# Fitting a nanobody to a Dellaglioa polyketide cyclase family protein

A patch of leucine, isoleucine and proline offers few side-chain hydrogen bonds, so a binder must recognize it largely by shape while accommodating the polar groups around it. This is the problem posed by a Dellaglioa protein of the polyketide cyclase / dehydrase and lipid transport family, where the site is a mostly nonpolar helical surface bordered by loops carrying charged residues.

Target sequence: MNELLFSNTISIESSKETIALLLQNPKFLLKWVPDIIQVDPLDDQKFNIRRTDSALNKNEQLSISTENDTISYQSTGGKLEYTLSFILTSNDTKTLVEECFYLSPNNHSHLPLKLLTPIAKHAFNSNLQGLKKVIEIN

Starting nanobody: QVQLQESGGGLVQAGGSLRLSCAASGNTEHLKVAGWYRQAPGKEREFVAGIWGRITVYADSVKGRFTISRDNAKNTVYLQMNSLKPEDTAVYYCAAFDTETDILYWGQGTQVTVSS

Predicted complex (target, then binder):
């Protein structure tokens, strides 16, 4: 069972449907995640991601799945294996986006979660603010 | 193979300042993530501040008062603690993570005591 490590929330002035379409397009990551520098398709729902050399997961594979109003990225092949889920809730002309980070049960406990969790939470929240900016400007 | 040595702790009056240092020796090339934790008597060890490259993160209780920084040439991480309060009294531990070997290192701790 995946363990929820942290969550972040943001309100975006766009429709739930528009946000879902953008999150389902892995090449859109290049627009809002600064440390992702390459996205290569492997097949319909699997993509290779390369990040800058400063990242813990310099290379990883993402699988994208959608269930109702939740878009999930499952990351494998990097040092940290995780699932990142975006839960979308409409509120008038805005959408509440809850970003939930789940550690994969296959991760073995060599990683220092007490040190890494607050840093990761901050980094992911910063990227989420970038998502809002990109969507609302365009 | 890596040793972390804290220094700079001590007794200080409330409202005062201290600067903690954490010097790393040994195979330090891949110590990419570092941080400070603290443990007050009878409490669990809690996160204070972390640094990874240009990213710095702080616990809510110290944000605006504490600043983490790093001098890579000296392999040293600092915690500047300003506007100290009695509730900041704790043993402060340095932690550093080697991203190549996935080993986490801890210092032995340095006592900070803030008197009213």
């Amino acid at each position: 069972m995946n363990e929820l490590l942290f969550s972040n929330t943001i309100s975006i002035e766009s429709s739930k449907e528009t946000i879902a379409l953008l999150l389902q397009n892995p090449k859109f990551l290049l627009k809002w995640v600064p440390d992702i520098i390459q996205v290569d398709p492997l097949d319909d729902q699997k993509f290779n991601i390369r990040r800058t050399d400063s990242a813990l997961n310099k290379n990883e594979q993402l699988s994208i799945s959608t269930e109702n109003d939740t878009i999930s990225y499952q990351s494998t092949g990097g040092k940290l294996e995780y699932t990142l889920s975006f839960i979308l809730t409409s509120n008038d002309t805005k959408t509440l986006v809850e970003e939930c980070f789940y550690l994969s049960p296959n991760n073995h406990s060599h990683l220092p979660l007490k040190l890494l969790t607050p840093i990761a939470k901050h980094a992911f929240n910063s990227n989420l603010q970038g998502l809002k900016k990109v969507i609302e400007i365009n | 193979q890596v040793q972390l040595q804290e220094s700079g702790g001590g007794l200080v009056q409330a409202g005062g300042s201290l600067r903690l240092s954490c010097a790393a020796s040994g195979n330090t090339e891949h110590l990419k993530v570092a941080g400070w934790y603290r443990q007050a008597p009878g409490k669990e060890r809690e996160f204070v501040a972390g640094i990874w490259g240009r990213i710095t993160v702080y616990a809510d209780s110290v944000k605006g008062r504490f600043t983490i920084s790093r001098d890579n040439a000296k392999n040293t991480v600092y915690l500047q603690m300003n506007s100290l309060k009695p509730e900041d009294t704790a043993v402060y531990y340095c932690a550093a993570f080697d991203t190549e070997t996935d080993i986490l290192y801890w210092g032995q701790g340095t006592q900070v005591t803030v008197s009213s």

Structures here are modelled rather than measured, so every binding effect is a prediction. Numbering runs sequentially along each chain and follows no antibody convention. Each mutant is made from, and compared with, the parent sequence, meaning the best design so far.

## CDR2 and the helix around target I119

As long as W52L is included, the binder is predicted to track the parent sequence closely. Binder W52 donates a hydrogen bond to the backbone of target S54 and rests against target L56 and I119. Leucine keeps only the I119 contact, suggesting that the others are dispensable here. Replacements that merely tie are not carried forward.

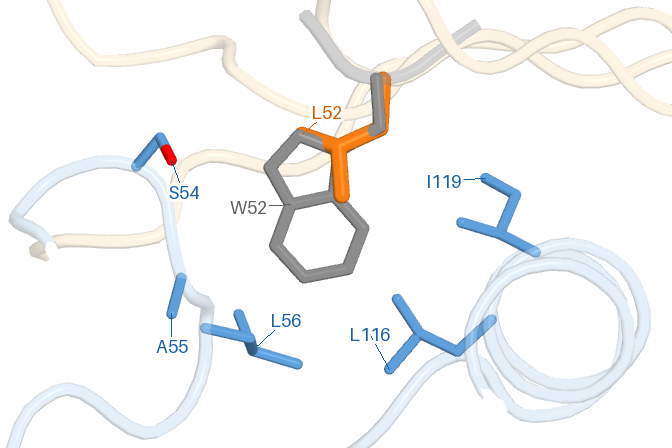
W52L is shown with the old side chain in gray, the new one in orange, and target S54, A55, L56, L116 and I119 in blue. Only one of the repeated predictions is pictured each time, with dashes for its possible hydrogen bonds; only those that persist from model to model count as bonds in the text.

For the W52F mutant, predicted binding persists essentially unchanged. Phenylalanine lacks the indole NH and, like leucine, retains only target I119. Nonpolar contact with that residue appears sufficient, whether aromatic or aliphatic.

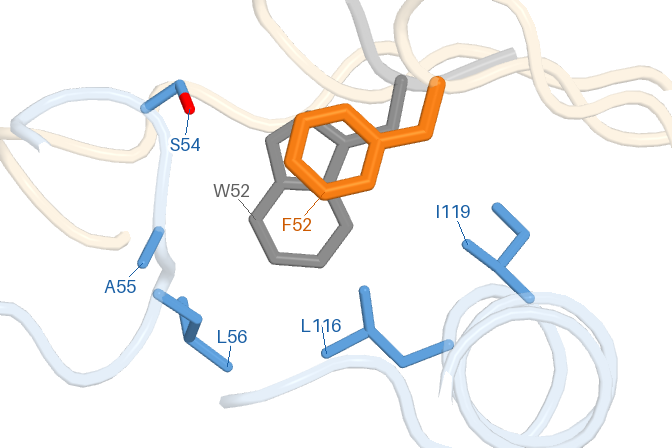
W52F is shown beside target S54, A55, L56, L116 and I119.

Once V57Y is introduced, binding is expected to decrease relative to the parent sequence. Binder V57 lies against target I119 and H122, whereas the tyrosine mutant cannot be placed reliably on the target. The long phenolic side chain may be too large to sit so near the helix, and valine stays.

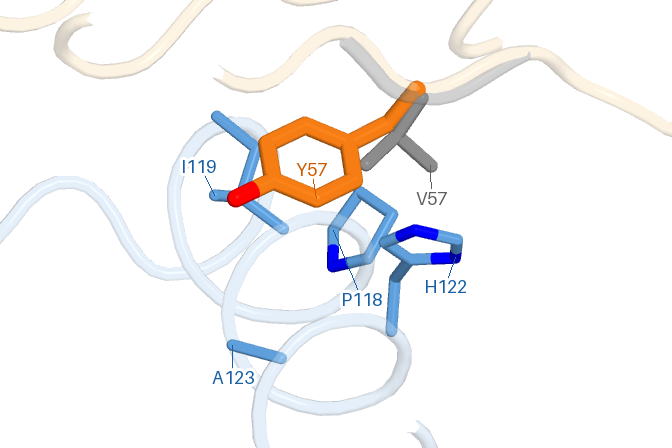
V57Y is laid onto the parent's pose, beside target P118, I119, H122 and A123.

The computed verdict on W52R is detrimental. The contacts of tryptophan give way to an uncertain binding arrangement. Since leucine and phenylalanine also lose the hydrogen bond and are tolerated, the likelier cause is a charge placed beside nonpolar target I119. Tryptophan remains.

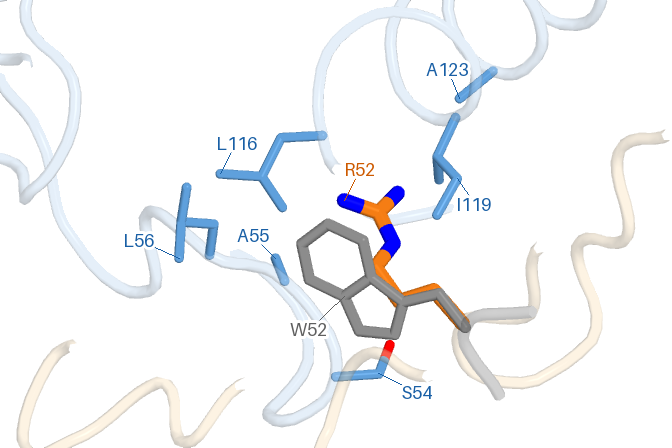
W52R is shown with target S54, L56, L116, I119 and A123.

With I51L included, the binder should match the parent sequence in modelled binding. Either isomer only grazes target I119, so moving the side-chain branch changes little at the interface.

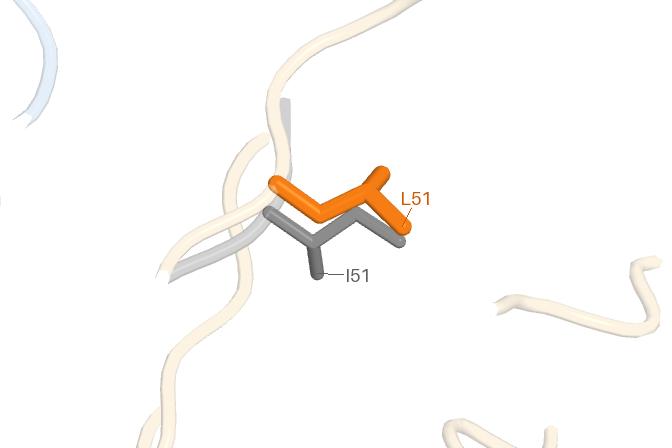
I51L is shown with no target residue close enough to be drawn.

For the T56I mutant, binding is predicted to stay about the same. Threonine and isoleucine both have only marginal contact with target H122, which probably leaves the added nonpolar surface little to bury against.

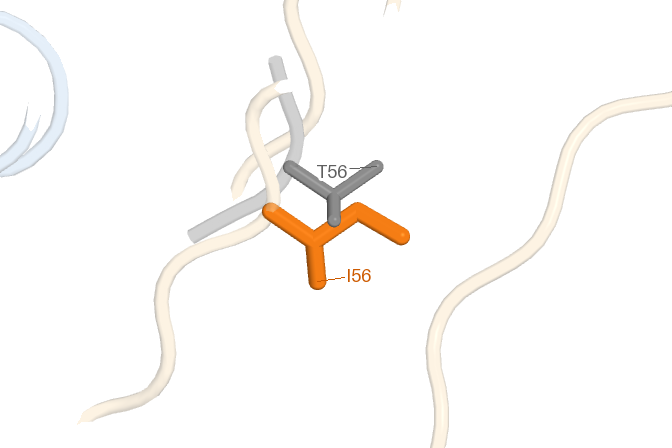
T56I appears alone, as no target residue lies near enough to be drawn.

Once G50W is made, expected binding falls below that of the parent sequence. Binder G50 just brushes target I119, and the mutant has no dependable bound pose. An indole probably needs more room than this position affords, so glycine is retained.

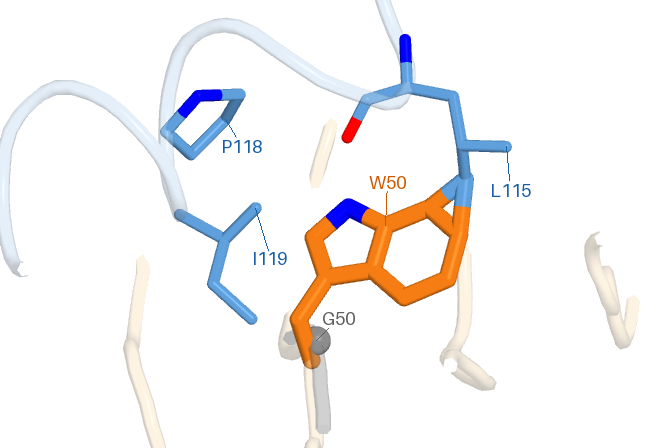
G50W is shown near target L115, P118 and I119.

## CDR3 and CDR2 at either end of the patch

The F97V replacement in CDR3 is predicted to be inconsequential. Phenylalanine covers target L111 and P112, while valine meets target P112 and L115. Trading one leucine contact for another plausibly preserves enough nonpolar burial.

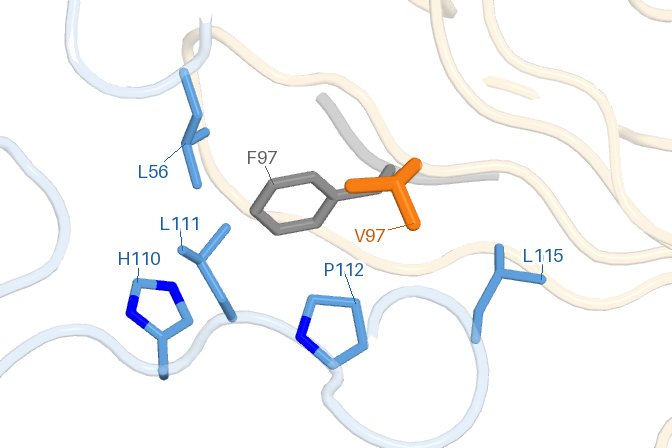
F97V is shown among target L56, H110, L111, P112 and L115.

As long as it carries F97N, the binder is expected to underperform the parent sequence. The ring that meets target L111 and P112 is gone, and no convincing pose emerges. Because the similarly small valine is tolerated, the polar amide is the likelier fault: it is costly to strip of water without hydrogen-bond partners. Phenylalanine stays.

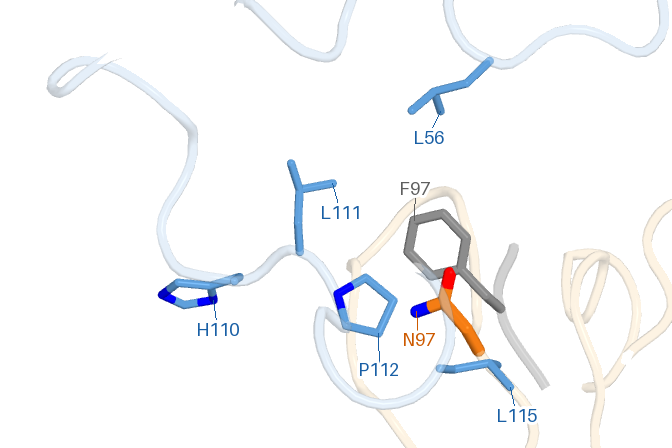
F97N is shown with target L56, H110, L111, P112 and L115.

For the I55W mutant in CDR2, modelled binding holds steady. Isoleucine touches target A123, and tryptophan extends to target H122 and S126 as well. A wider footprint need not help, perhaps because these added partners are polar and offer little hydrophobic reward.

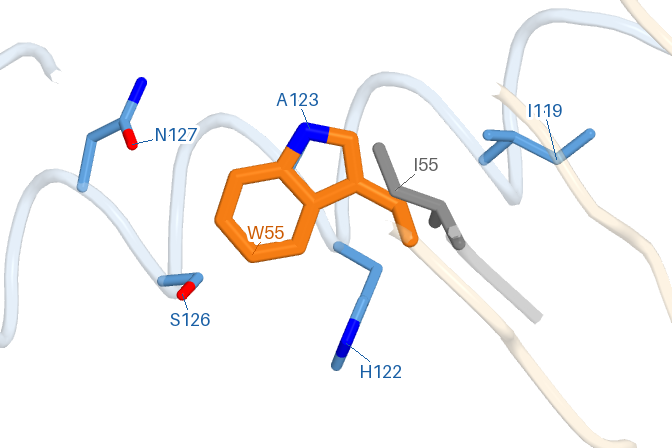
I55W is shown alongside target I119, H122, A123, S126 and N127.

## CDR1 opposite target L115

Once G35H is introduced, binding is expected to weaken, and the replacement is dropped. Binder G35 scarcely reaches target L115, and with histidine the placement of the nanobody becomes doubtful. A rigid, polar ring may suit these aliphatic surroundings poorly.

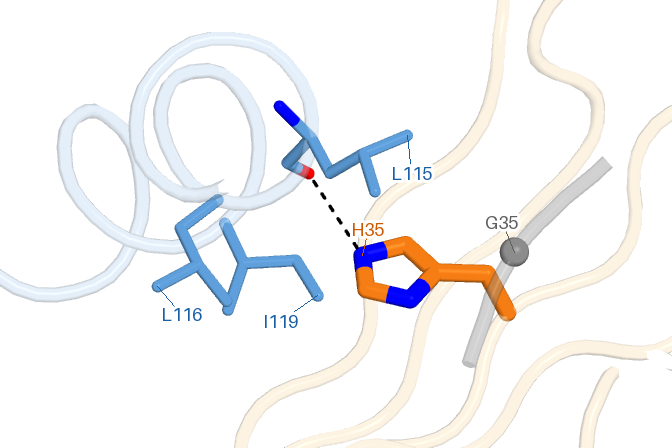
G35H is shown facing target L115, L116 and I119.

The computed verdict on G35L is beneficial. Leucine lightly touches target L116 as well as L115. Such faint contacts explain the gain only in part, but the contrast with histidine suggests a space that accepts aliphatic bulk. This mutant becomes the parent sequence.

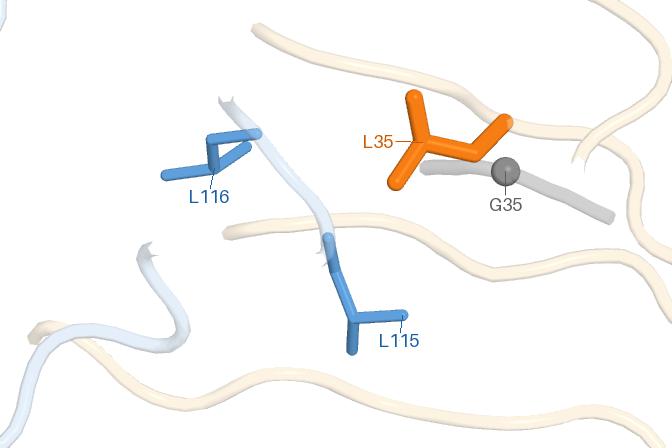
G35L is shown facing target L115 and L116.

## CDR2 and CDR3 around the nonpolar center

With R54N included, the binder is predicted to keep pace with the parent sequence. In CDR2, arginine only skims target P34, and asparagine makes no consistent target contact. There appears to be little to lose, and arginine stays.

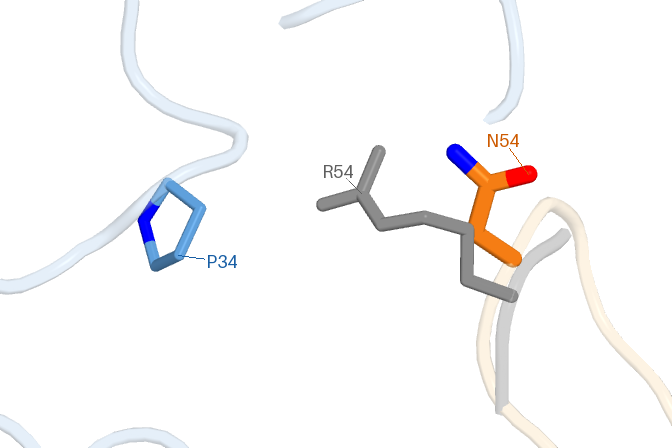
R54N is shown near target P34.

For the L104H mutant in CDR3, predicted binding improves. Histidine lies against target P112 and L115, just as leucine does in the parent, so its own contacts do not explain the gain. Elsewhere, binder L35 now settles against target L115 and I119, hinting at better seating on the helix. L104H is carried forward with G35L.

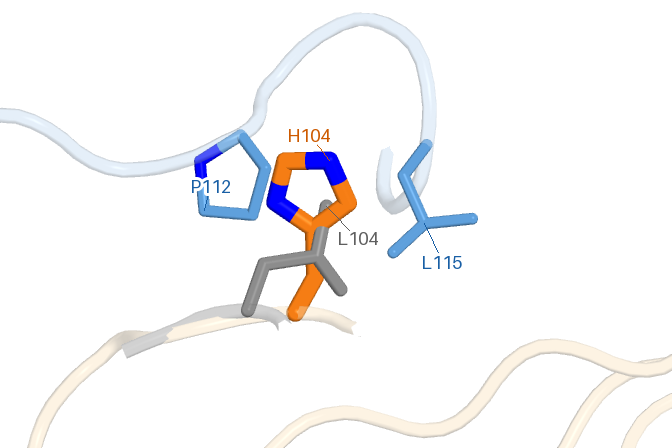
L104H is shown beside target P112 and L115.

Once I51M is added in CDR2, binding is expected to increase relative to the parent sequence. Methionine, like isoleucine and leucine, hardly meets target I119. The differences lie nearby: binder V33 gains target I119, and binder W52 exchanges target L56 for L116. An unbranched, flexible side chain may let its neighbors adjust in a way the branched ones do not. I51M joins the parent sequence.

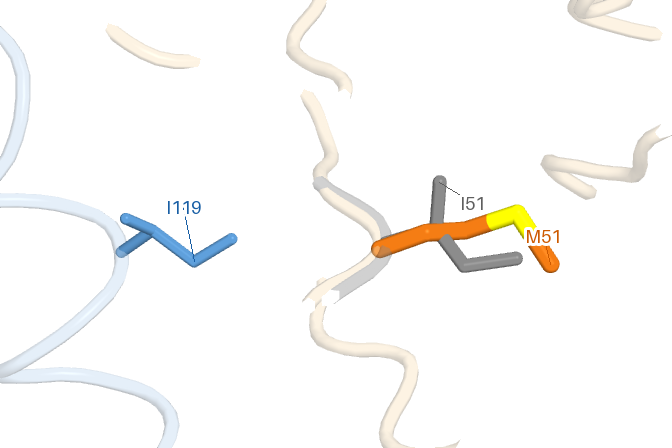
I51M is shown with target I119.

## CDR3 and the target loops

The computed verdict on D102W is strongly detrimental. Binder D102 forms a salt bridge with target K79 and sits against target K79, H110 and L111. Tryptophan forfeits the charge pair and instead meets target L56, L111 and L116.

The change also spreads. Binder V57 gains target P118 and binder F97 gains target L115, but binder K32, V33 and Y37 lose target S54, I119 and P118, respectively. The new nonpolar contacts apparently cannot repay the lost salt bridge and the altered fit, so aspartate is kept.

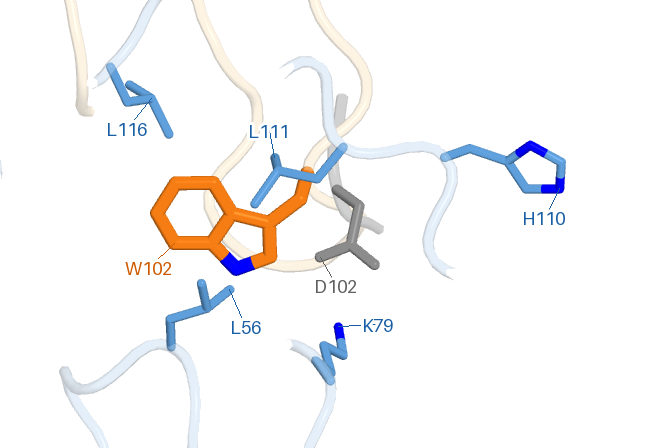
D102W is shown among target L56, K79, H110, L111 and L116.

As long as F97W is included, the binder is predicted to fall far short of the parent sequence. In this parent, binder F97 nestles against target L56, P112 and L116, whereas the mutant yields no trustworthy pose. The larger indole may overfill a space that, in the starting design, accepts valine as well as phenylalanine. The replacement is discarded.

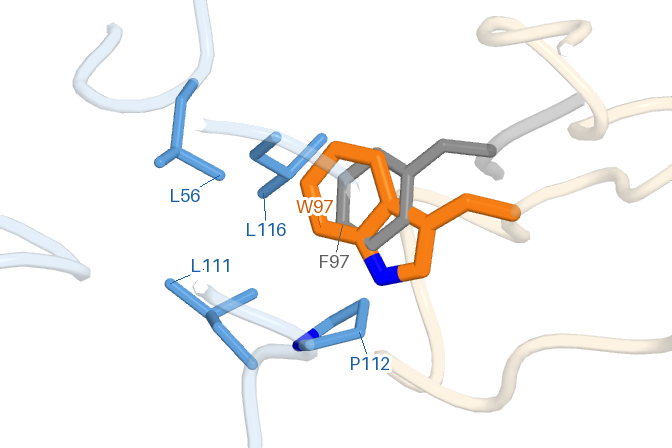
F97W is shown among target L56, L111, P112 and L116.

## The interface as a whole

The best design combines G35L, I51M and L104H. It is predicted to bind far better than the starting nanobody, although confidence in its modelled interface is only moderate.

Final sequence: QVQLQESGGGLVQAGGSLRLSCAASGNTEHLKVALWYRQAPGKEREFVAGMWGRITVYADSVKGRFTISRDNAKNTVYLQMNSLKPEDTAVYYCAAFDTETDIHYWGQGTQVTVSS

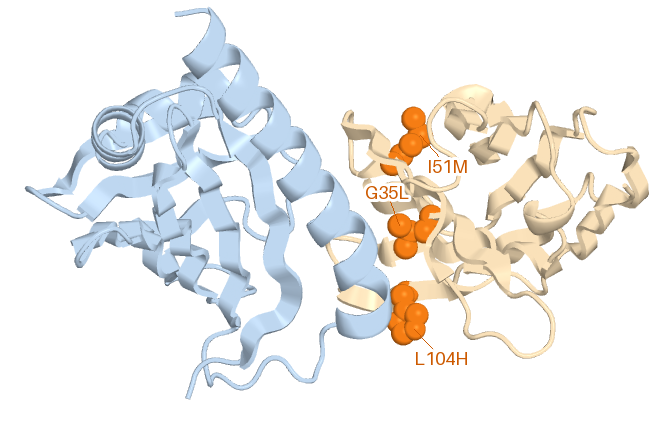
The final complex shows the target in pale blue, the binder in pale orange, and the side chains from G35L, I51M and L104H as orange spheres.

The predictions favor a closely fitted nonpolar cover over target L115, L116, P118 and I119. Binder V33, L35, W52 and V57 supply it together with framework Y37, F47 and W106, and Y37 also hydrogen-bonds to the backbone of target L115. Position 35 does best with leucine among the residues tried, position 52 accepts tryptophan, phenylalanine or leucine, and position 97 suits a nonpolar side chain such as phenylalanine or valine. Methionine at binder 51 and histidine at 104 are also favored, possibly through their effects on other contacts.

At the rim, the models favor acidic partners for the target's lysines: binder D102 pairs with target K79, and binder E100, though untested, pairs with target K58. On the binder, the predictions argue against arginine at 52, asparagine at 97, histidine at 35, tyrosine at 57, and tryptophan at 50, 97 or 102. Although the site is largely hydrophobic, they favor side chains matched to the available space over added aromatic bulk.